# Mutants of a nanobody modelled against the chaperone ClpB

The target was the ATP-dependent chaperone ClpB from Marinithermus hydrothermalis.

Target sequence: MMQGMQHLDQTLYYLGRTDKEGTLDLVYLQGPEGKLAVVFTTRAGSEKVRPLIPYEVGAGLVVYAAKDWRDKEVLFRLMWDQGARQYLVDLDPEAKGKVRVYTVEEALAYIESHKRNSSCL

Starting nanobody, numbered sequentially along the chain: QVQLQESGGGLVQAGGSLRLTCALSERLKNVAALGWFRQPPGKEREFVASLFLKGDSTHYTDSVKGRFTISRDNAENTLYLQMNSLKTEDTAVYYCAALRLTLGSSGPNFTYWGQGTQVTVSS

Co-folded model of the target and the binder:
Amino acid sequence: MMQGMQHLDQTLYYLGRTDKEGTLDLVYLQGPEGKLAVVFTTRAGSEKVRPLIPYEVGAGLVVYAAKDWRDKEVLFRLMWDQGARQYLVDLDPEAKGKVRVYTVEEALAYIESHKRNSSCL
Amino acid sequence: QVQLQESGGGLVQAGGSLRLTCALSERLKNVAALGWFRQPPGKEREFVASLFLKGDSTHYTDSVKGRFTISRDNAENTLYLQMNSLKTEDTAVYYCAALRLTLGSSGPNFTYWGQGTQVTVSS
């Protein structure tokens, strides 16, 4: 079921850095037990978390945008390949309340269904 | 240097409750959040809940939303997971974890884990 995936209908922002081989290295909320990807619906939202990243890493990070469905497919497949199975939208460590955790698999299914529809044009 | 020790697991009937505890020996450095993961039998370890240390932000996987509550005490040495309305699919080994926000390639340089605590929910 793809309910609650409307964040995918807009530009998503994310933090990372390209290595020397051109491979994109993403920022995760992670520990030895597992990791979650993080994406944002605004560029400003993505900047709220940069100060939480260790200085030796945070200063060199780039905010990327995934605008079309192909960009989003590339992003979410990369998450999967890098071992993330879940992700957060608009992580704000100072906000109160409950925030939904999403699955990468459901996001990929949503993206695939919308890619097929838009390719008819 | 820092240890996370899980306790509070056990055998419980469906519909019952358990409270998991994660004890820390001291305050963690360079940690953005504390969280719980679980590994159901024959499945990959999955995220359950997290609590950000700077604020009150909490995050839950959909399958536990409304039933589980993550919290910490005011002494800041203990993380809890209150699990209500337990279902057989909640059966898993539960692990607490310290979480950093950083590049995937950097990985966690520290191992902060115990053996986990078994939760078994019978029908």

Every structure and every effect on binding described here is a computational judgement of a predicted interface, not a measurement.

1. Introduced into CDR3 of the binder, R100W gave a predicted affinity that was improved. Arginine and tryptophan made the same backbone hydrogen bond with target Q30, and the indole ring found no steady contact of its own. Elsewhere, binder K54 gave up its packing and salt bridge with target E94 to rest against target L52, and binder Y95 left target E33. These changes did not readily explain the gain. The mutant replaced the starting design as the current lead.

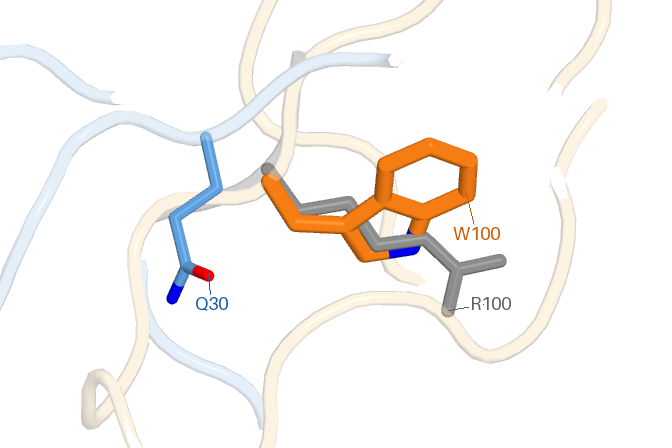
R100W beside target Q30, with the old side chain in gray, the new one in orange and target residues in blue. These views use one predicted model apiece and draw its polar contacts as dashes; only those that persist from model to model count as bonds in the text.

2. For K54S/L101F, the takeaway was that predicted binding deteriorated sharply. In the current lead, K54 of CDR2 lay against target L52, while L101 of CDR3 occupied a hydrophobic patch formed by target V27, L29, V38, V49, L52 and I53. The mutant could not be placed reliably on the target, so there were no new contacts to compare. Either the shorter side chain at 54 or the bulkier one at 101 could have been responsible, and the pair was discarded.

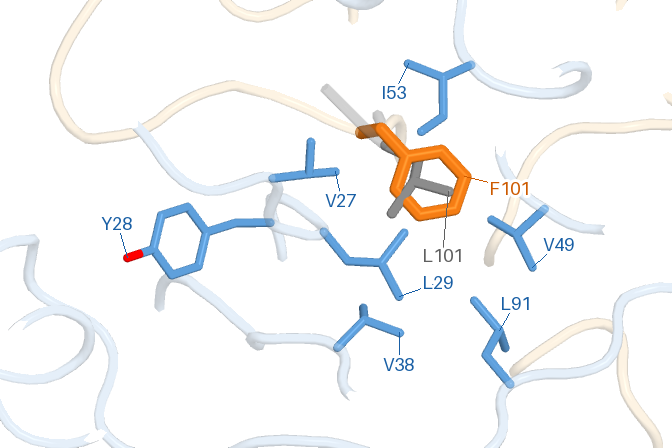
L101F among target V27, L29, V38, V49 and I53.

3. Relative to the current lead, W100A was predicted to be highly detrimental to binding. Binder W100 had held target Q30 through its backbone, which alanine could in principle also do, yet no dependable binding mode emerged. The large side chain may have helped to shape CDR3, although the contacts did not show this. Tryptophan was retained.

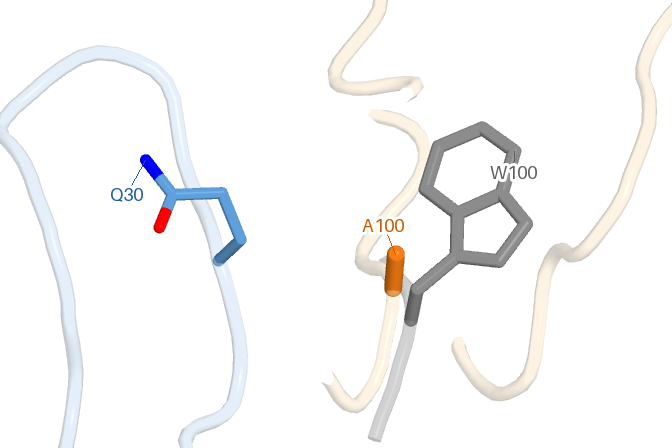
W100A next to target Q30.

4. Modelled binding of the target after A32Y/L101F improved. In CDR1, A32 had made no lasting contact, whereas Y32 reached target L29, L52, L91 and P93, a largely nonpolar surface well suited to an aromatic ring. Binder F101 kept target V27, L29, V49 and I53 but no longer met V38 or L52. The binder also shifted on the target. Its F52 withdrew from target L29 and L91, now covered by the tyrosine, and its D56 left target K96. Binder W100 came to lie against target Q30, Y112 reached target G31, and the G104 backbone bonded to target K35. The gain could not be assigned to either mutation alone, though phenylalanine at 101 was evidently tolerated in this setting. Both mutations passed into the current lead.

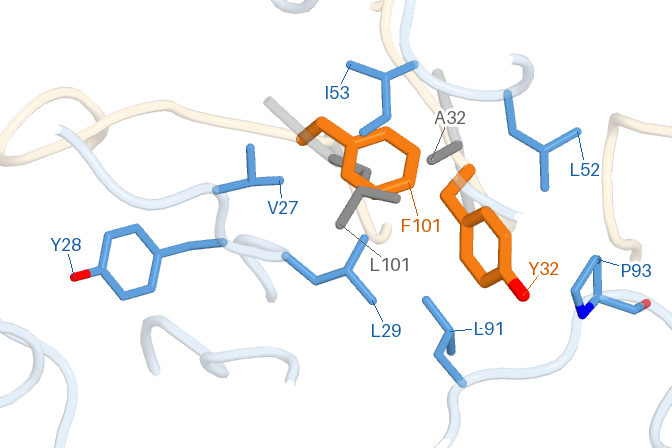
A32Y/L101F with target V27, L29, L52, I53, L91 and P93.

5. In the presence of T102V, binding to the target appeared essentially unaffected in the model. This CDR3 residue paired its backbone with that of target Y28, a strand residue, and leaned on target Q30. Valine, which has the shape of threonine with a methyl in place of the hydroxyl, preserved both interactions and added contact with Y28. Binder G104 gained a backbone hydrogen bond to target D25, and binder N109 engaged target K35 and G83. The extra contacts brought no clear advantage, and the current lead was unchanged.

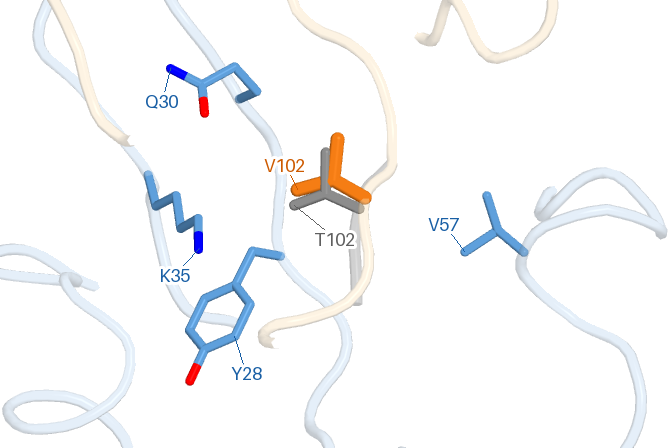
T102V near target Y28, Q30, K35 and V57.

6. When the binder was modified through W100A/T111P, its predicted affinity fell. A100 kept the backbone bond with target Q30 but lost the side-chain packing against it. T111, also in CDR3, had only grazed target P32 and E33, and proline made no persistent contact there. Nearby, binder Y112 lost its packing on target P32, and framework W113 left target E33. New contacts from binder H59 to target K96 and binder T102 to target Y28 apparently did not compensate. Neither mutation was kept.

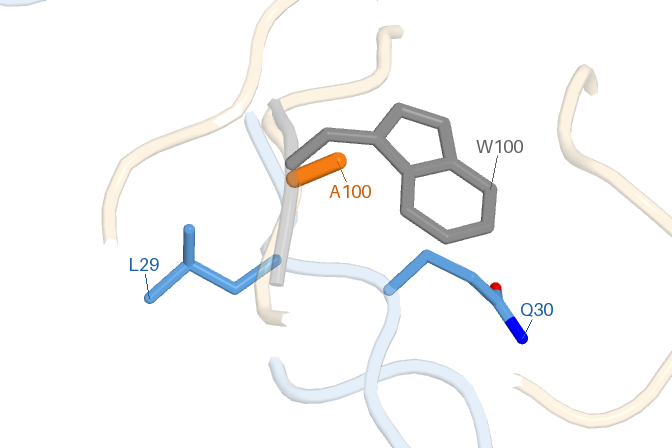
W100A alongside target L29 and Q30.

7. Introduced together, Y32I/Y112G gave a computed affinity that was compromised. Binder I32 reached only target L29, giving up L52, L91 and P93. At the end of CDR3, Y112 had covered target G31 and P32 and formed a backbone hydrogen bond with P32, but glycine scarcely met that loop. Binder F110 picked up target P32 and binder H59 met target K96. The removal of aromatic surface at both sites plausibly explained the decline, though their shares could not be separated. Both tyrosines stayed in the current lead.

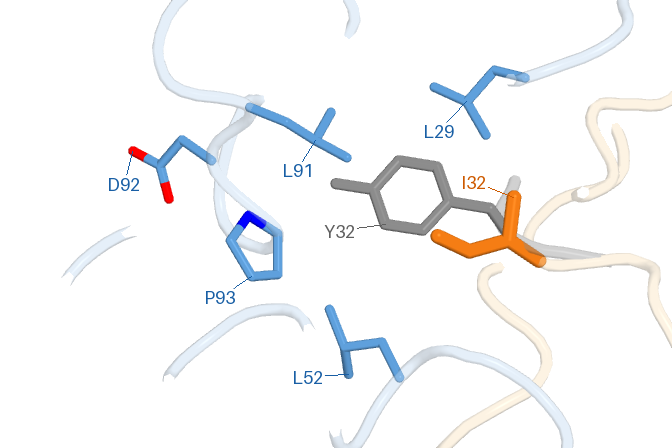
Y32I facing target L29, L52, L91 and P93.

8. For W100A, now made alone in the lead from mutant 4, the prediction was that binding deteriorated. The backbone bond with target Q30 survived, while the packing of the indole against it disappeared. Binder Y112 moved onto target Q30, and binder W113 traded its packing on target E33 for a hydrogen bond to the backbone of target P32. The penalty was milder than in mutant 3, but it again suggested that the side chain at 100 mattered. It also showed that the decline in mutant 6 need not have involved the proline. The mutation was rejected.

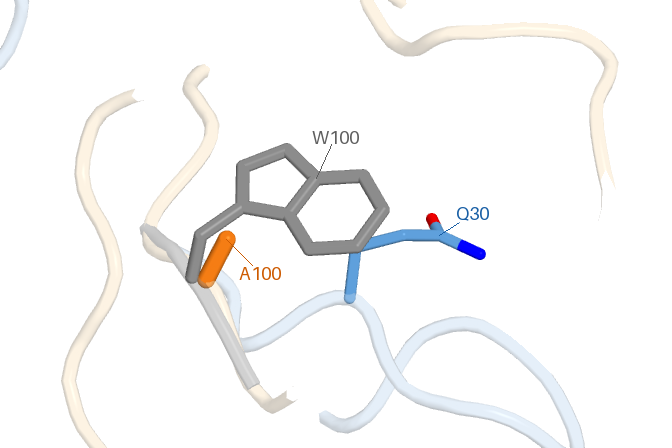
W100A at target Q30.

9. Y32V/F101P was judged likely to be severely detrimental to binding, relative to the current lead. It removed the rings that had jointly covered target L29, with binder Y32 extending to target L52, L91 and P93 and binder F101 to target V27, V49 and I53. No credible placement of the binder remained. Besides offering less surface, proline lacks an amide hydrogen and restricts the backbone, which may have disturbed the pairing of its neighbours with the target strand. The current lead stood.

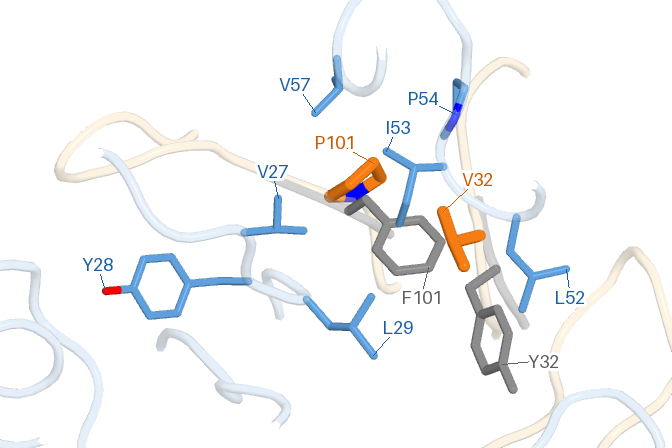
Y32V/F101P with target V27, Y28, L29, L52 and I53.

10. After L99I/G104R, both in CDR3, predicted binding of the target deteriorated greatly. Binder L99 had brushed target L29, Q30 and G31, and isoleucine settled against L29. Binder R104 formed salt bridges with target D19 and D25 and lay against D25 and Q82, but the glycine's backbone hydrogen bonds with target L26 and K35 were lost. Binder W113 left target E33, while binder F37 gained target P32 and binder F52 and S57 gained target P93. Exposed salt bridges may have been poor compensation for a close backbone fit allowed by glycine, although L99I could also have contributed. The pair was set aside.

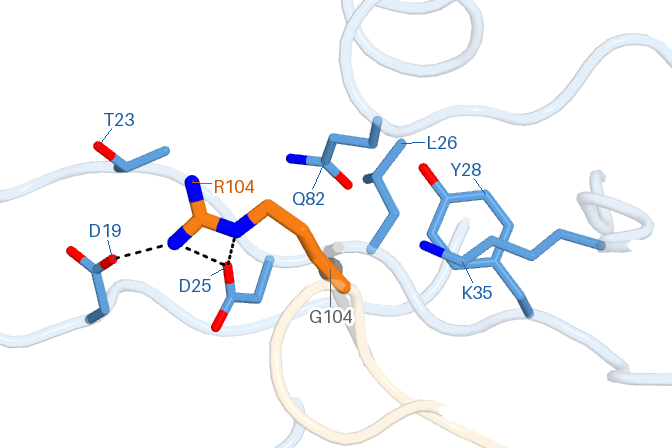
G104R among target D19, D25, L26, K35 and Q82.

11. With K54R/S106N present, modelled binding appeared diminished. Binder R54 still rested on target L52 and added a hydrogen bond to its backbone. In CDR3, the backbone of S106 had bonded to target K35, whereas N106 made no stable contact. Packing was also lost between binder N30 and target P54, binder W100 and target Q30, and binder W113 and target E33. These scattered losses may have outweighed the new bond, but could not be traced to either mutation. Neither was adopted.

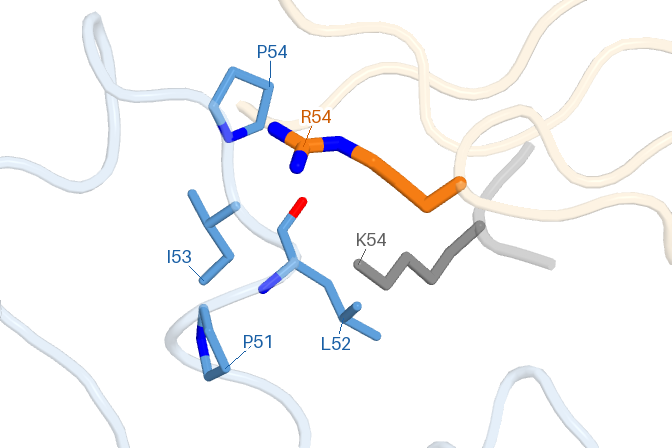
K54R beside target P51, L52, I53 and P54.

12. The binder was next modified through T102V/S106D, and its predicted affinity rose. As in mutant 5, V102 kept the backbone pairing with target Y28 and lay against both Y28 and Q30. Binder D106 lost the serine's backbone bond to target K35 and had no steady partner. However, binder G104 and S105 now bonded to target D25, the serine through both backbone and side chain. Since T102V alone had been neutral in the same background, the gain pointed to S106D or to the combination. Aspartate may have favored a loop shape that presented S105 to the target. This mutant became the current lead.

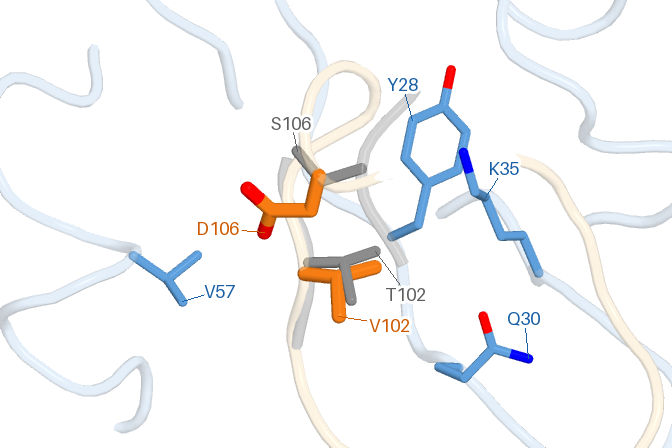
T102V/S106D near target Y28, Q30, K35 and V57.

13. On its own in this lead, Y32V gave a predicted affinity that was badly compromised. The binder's tyrosine had spanned target L29, L91 and P93, while valine reached only L29. Binder N109 also lost its hold on target K35 and G83, and the only gain was between binder L103 and target R17. This single mutation isolated the value of Y32. Together with the alanine and isoleucine variants, it suggested that hydrophobicity was not enough without the reach to cover target L91 and P93. Tyrosine was kept.

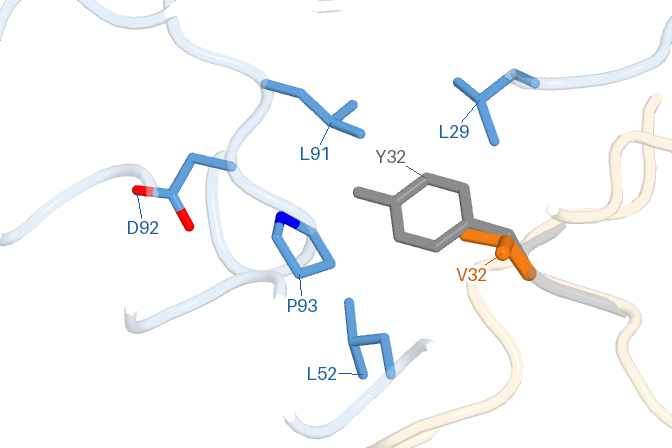
Y32V opposite target L29, L52, L91 and P93.

14. The computed verdict on F52G/F101E was that binding deteriorated drastically. Binder F52, in CDR2, had by now only a marginal contact with target P93, whereas binder F101 sat among target V27, L29, V49, I53 and L91. The mutant yielded no trustworthy complex. Burying a carboxylate among those nonpolar side chains would be costly and was the likelier cause, though glycine may also have loosened CDR2. The pair was dropped.

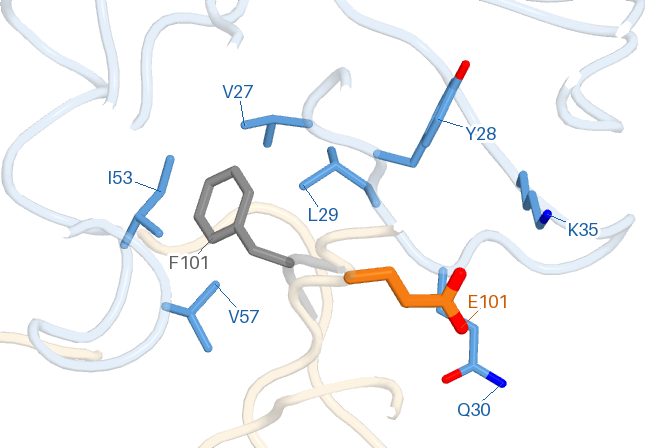
F101E among target V27, Y28, L29, I53 and V57.

15. Compared with the current lead, W100E/T111D was expected to be detrimental to binding. Binder E100, like alanine in mutants 6 and 8, kept the backbone bond with target Q30 without packing against it. Binder T111 had rested on target E33, but aspartate only skimmed P32 and E33, perhaps because like charges repelled. Binder D106 gained a backbone bond to target K35, while binder G107 and N109 lost their bonds to that residue and binder F110 lost its bond to target Q30. Either acidic residue could have contributed, and neither was carried forward.

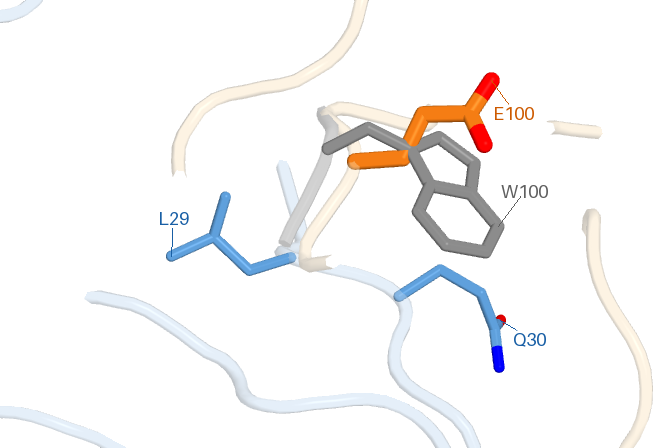
W100E beside target L29 and Q30.

16. Predicted binding after F52S/F101I deteriorated steeply. Binder S52 turned a faint contact with target P93 into a hydrogen bond to its backbone. Binder I101, however, kept only target I53 and lost V27, L29, V49 and L91. Binder N30, W100 and G107 lost contacts with target P54, Q30 and K35, respectively, although binder Y112 gained Q30. Isoleucine branches close to the backbone and probably filled the patch less well than leucine or phenylalanine, but the simultaneous change at 52 left this unproven. The current lead was retained.

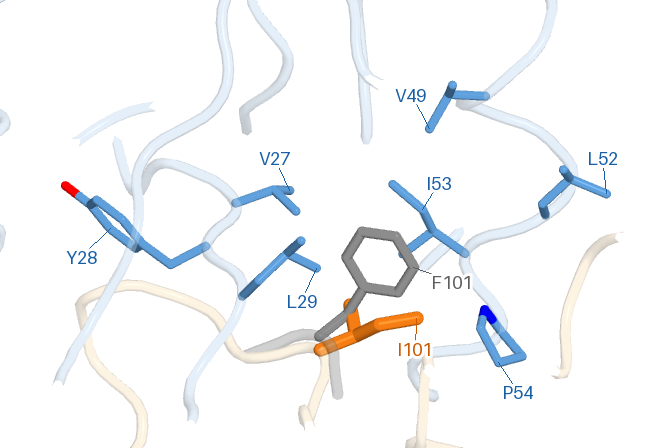
F101I with target V27, L29, V49, L52 and I53.

The best design overall was mutant 12, which carried A32Y/R100W/L101F/T102V/S106D. Its interface was modelled with confidence, and its predicted binding was far better than that of the starting nanobody.

Final sequence: QVQLQESGGGLVQAGGSLRLTCALSERLKNVYALGWFRQPPGKEREFVASLFLKGDSTHYTDSVKGRFTISRDNAENTLYLQMNSLKTEDTAVYYCAALWFVLGSDGPNFTYWGQGTQVTVSS

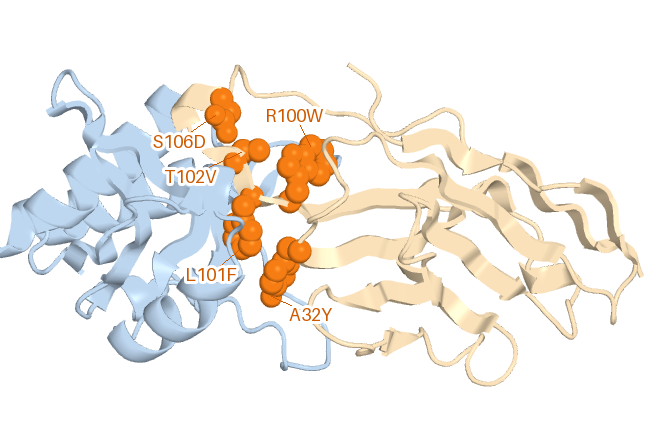
The whole final complex, with the target in pale blue, the binder in pale orange and the side chains that differ from the start as orange spheres.

The predictions favored a binder that covered the hydrophobic surface around target L29 with large side chains: tyrosine at binder position 32, reaching target L91 and P93, and phenylalanine at 101, reaching target V27, V49 and I53. They also favored a CDR3 backbone paired with target L26, Y28 and Q30. Along that stretch, the preferred binder residues were tryptophan at 100, valine or threonine at 102, glycine at 104 and a serine at 105 bonded to target D25, with aspartate at 106 helping indirectly, at least alongside V102. Binder T111, Y112 and W113 completed the interface against the target loop from G31 to E33.

The clearest things to avoid, on these predictions, were valine at binder position 32 and alanine at 100, each tested alone. Evidence from double mutants also argued, less firmly, against isoleucine at 32, proline, glutamate or isoleucine at 101, arginine at 104, acidic residues at 100 and 111, and loss of the ring at 112. New salt bridges and hydrogen bonds did not rescue predicted binding in mutants that gave up the hydrophobic packing or the backbone pairing.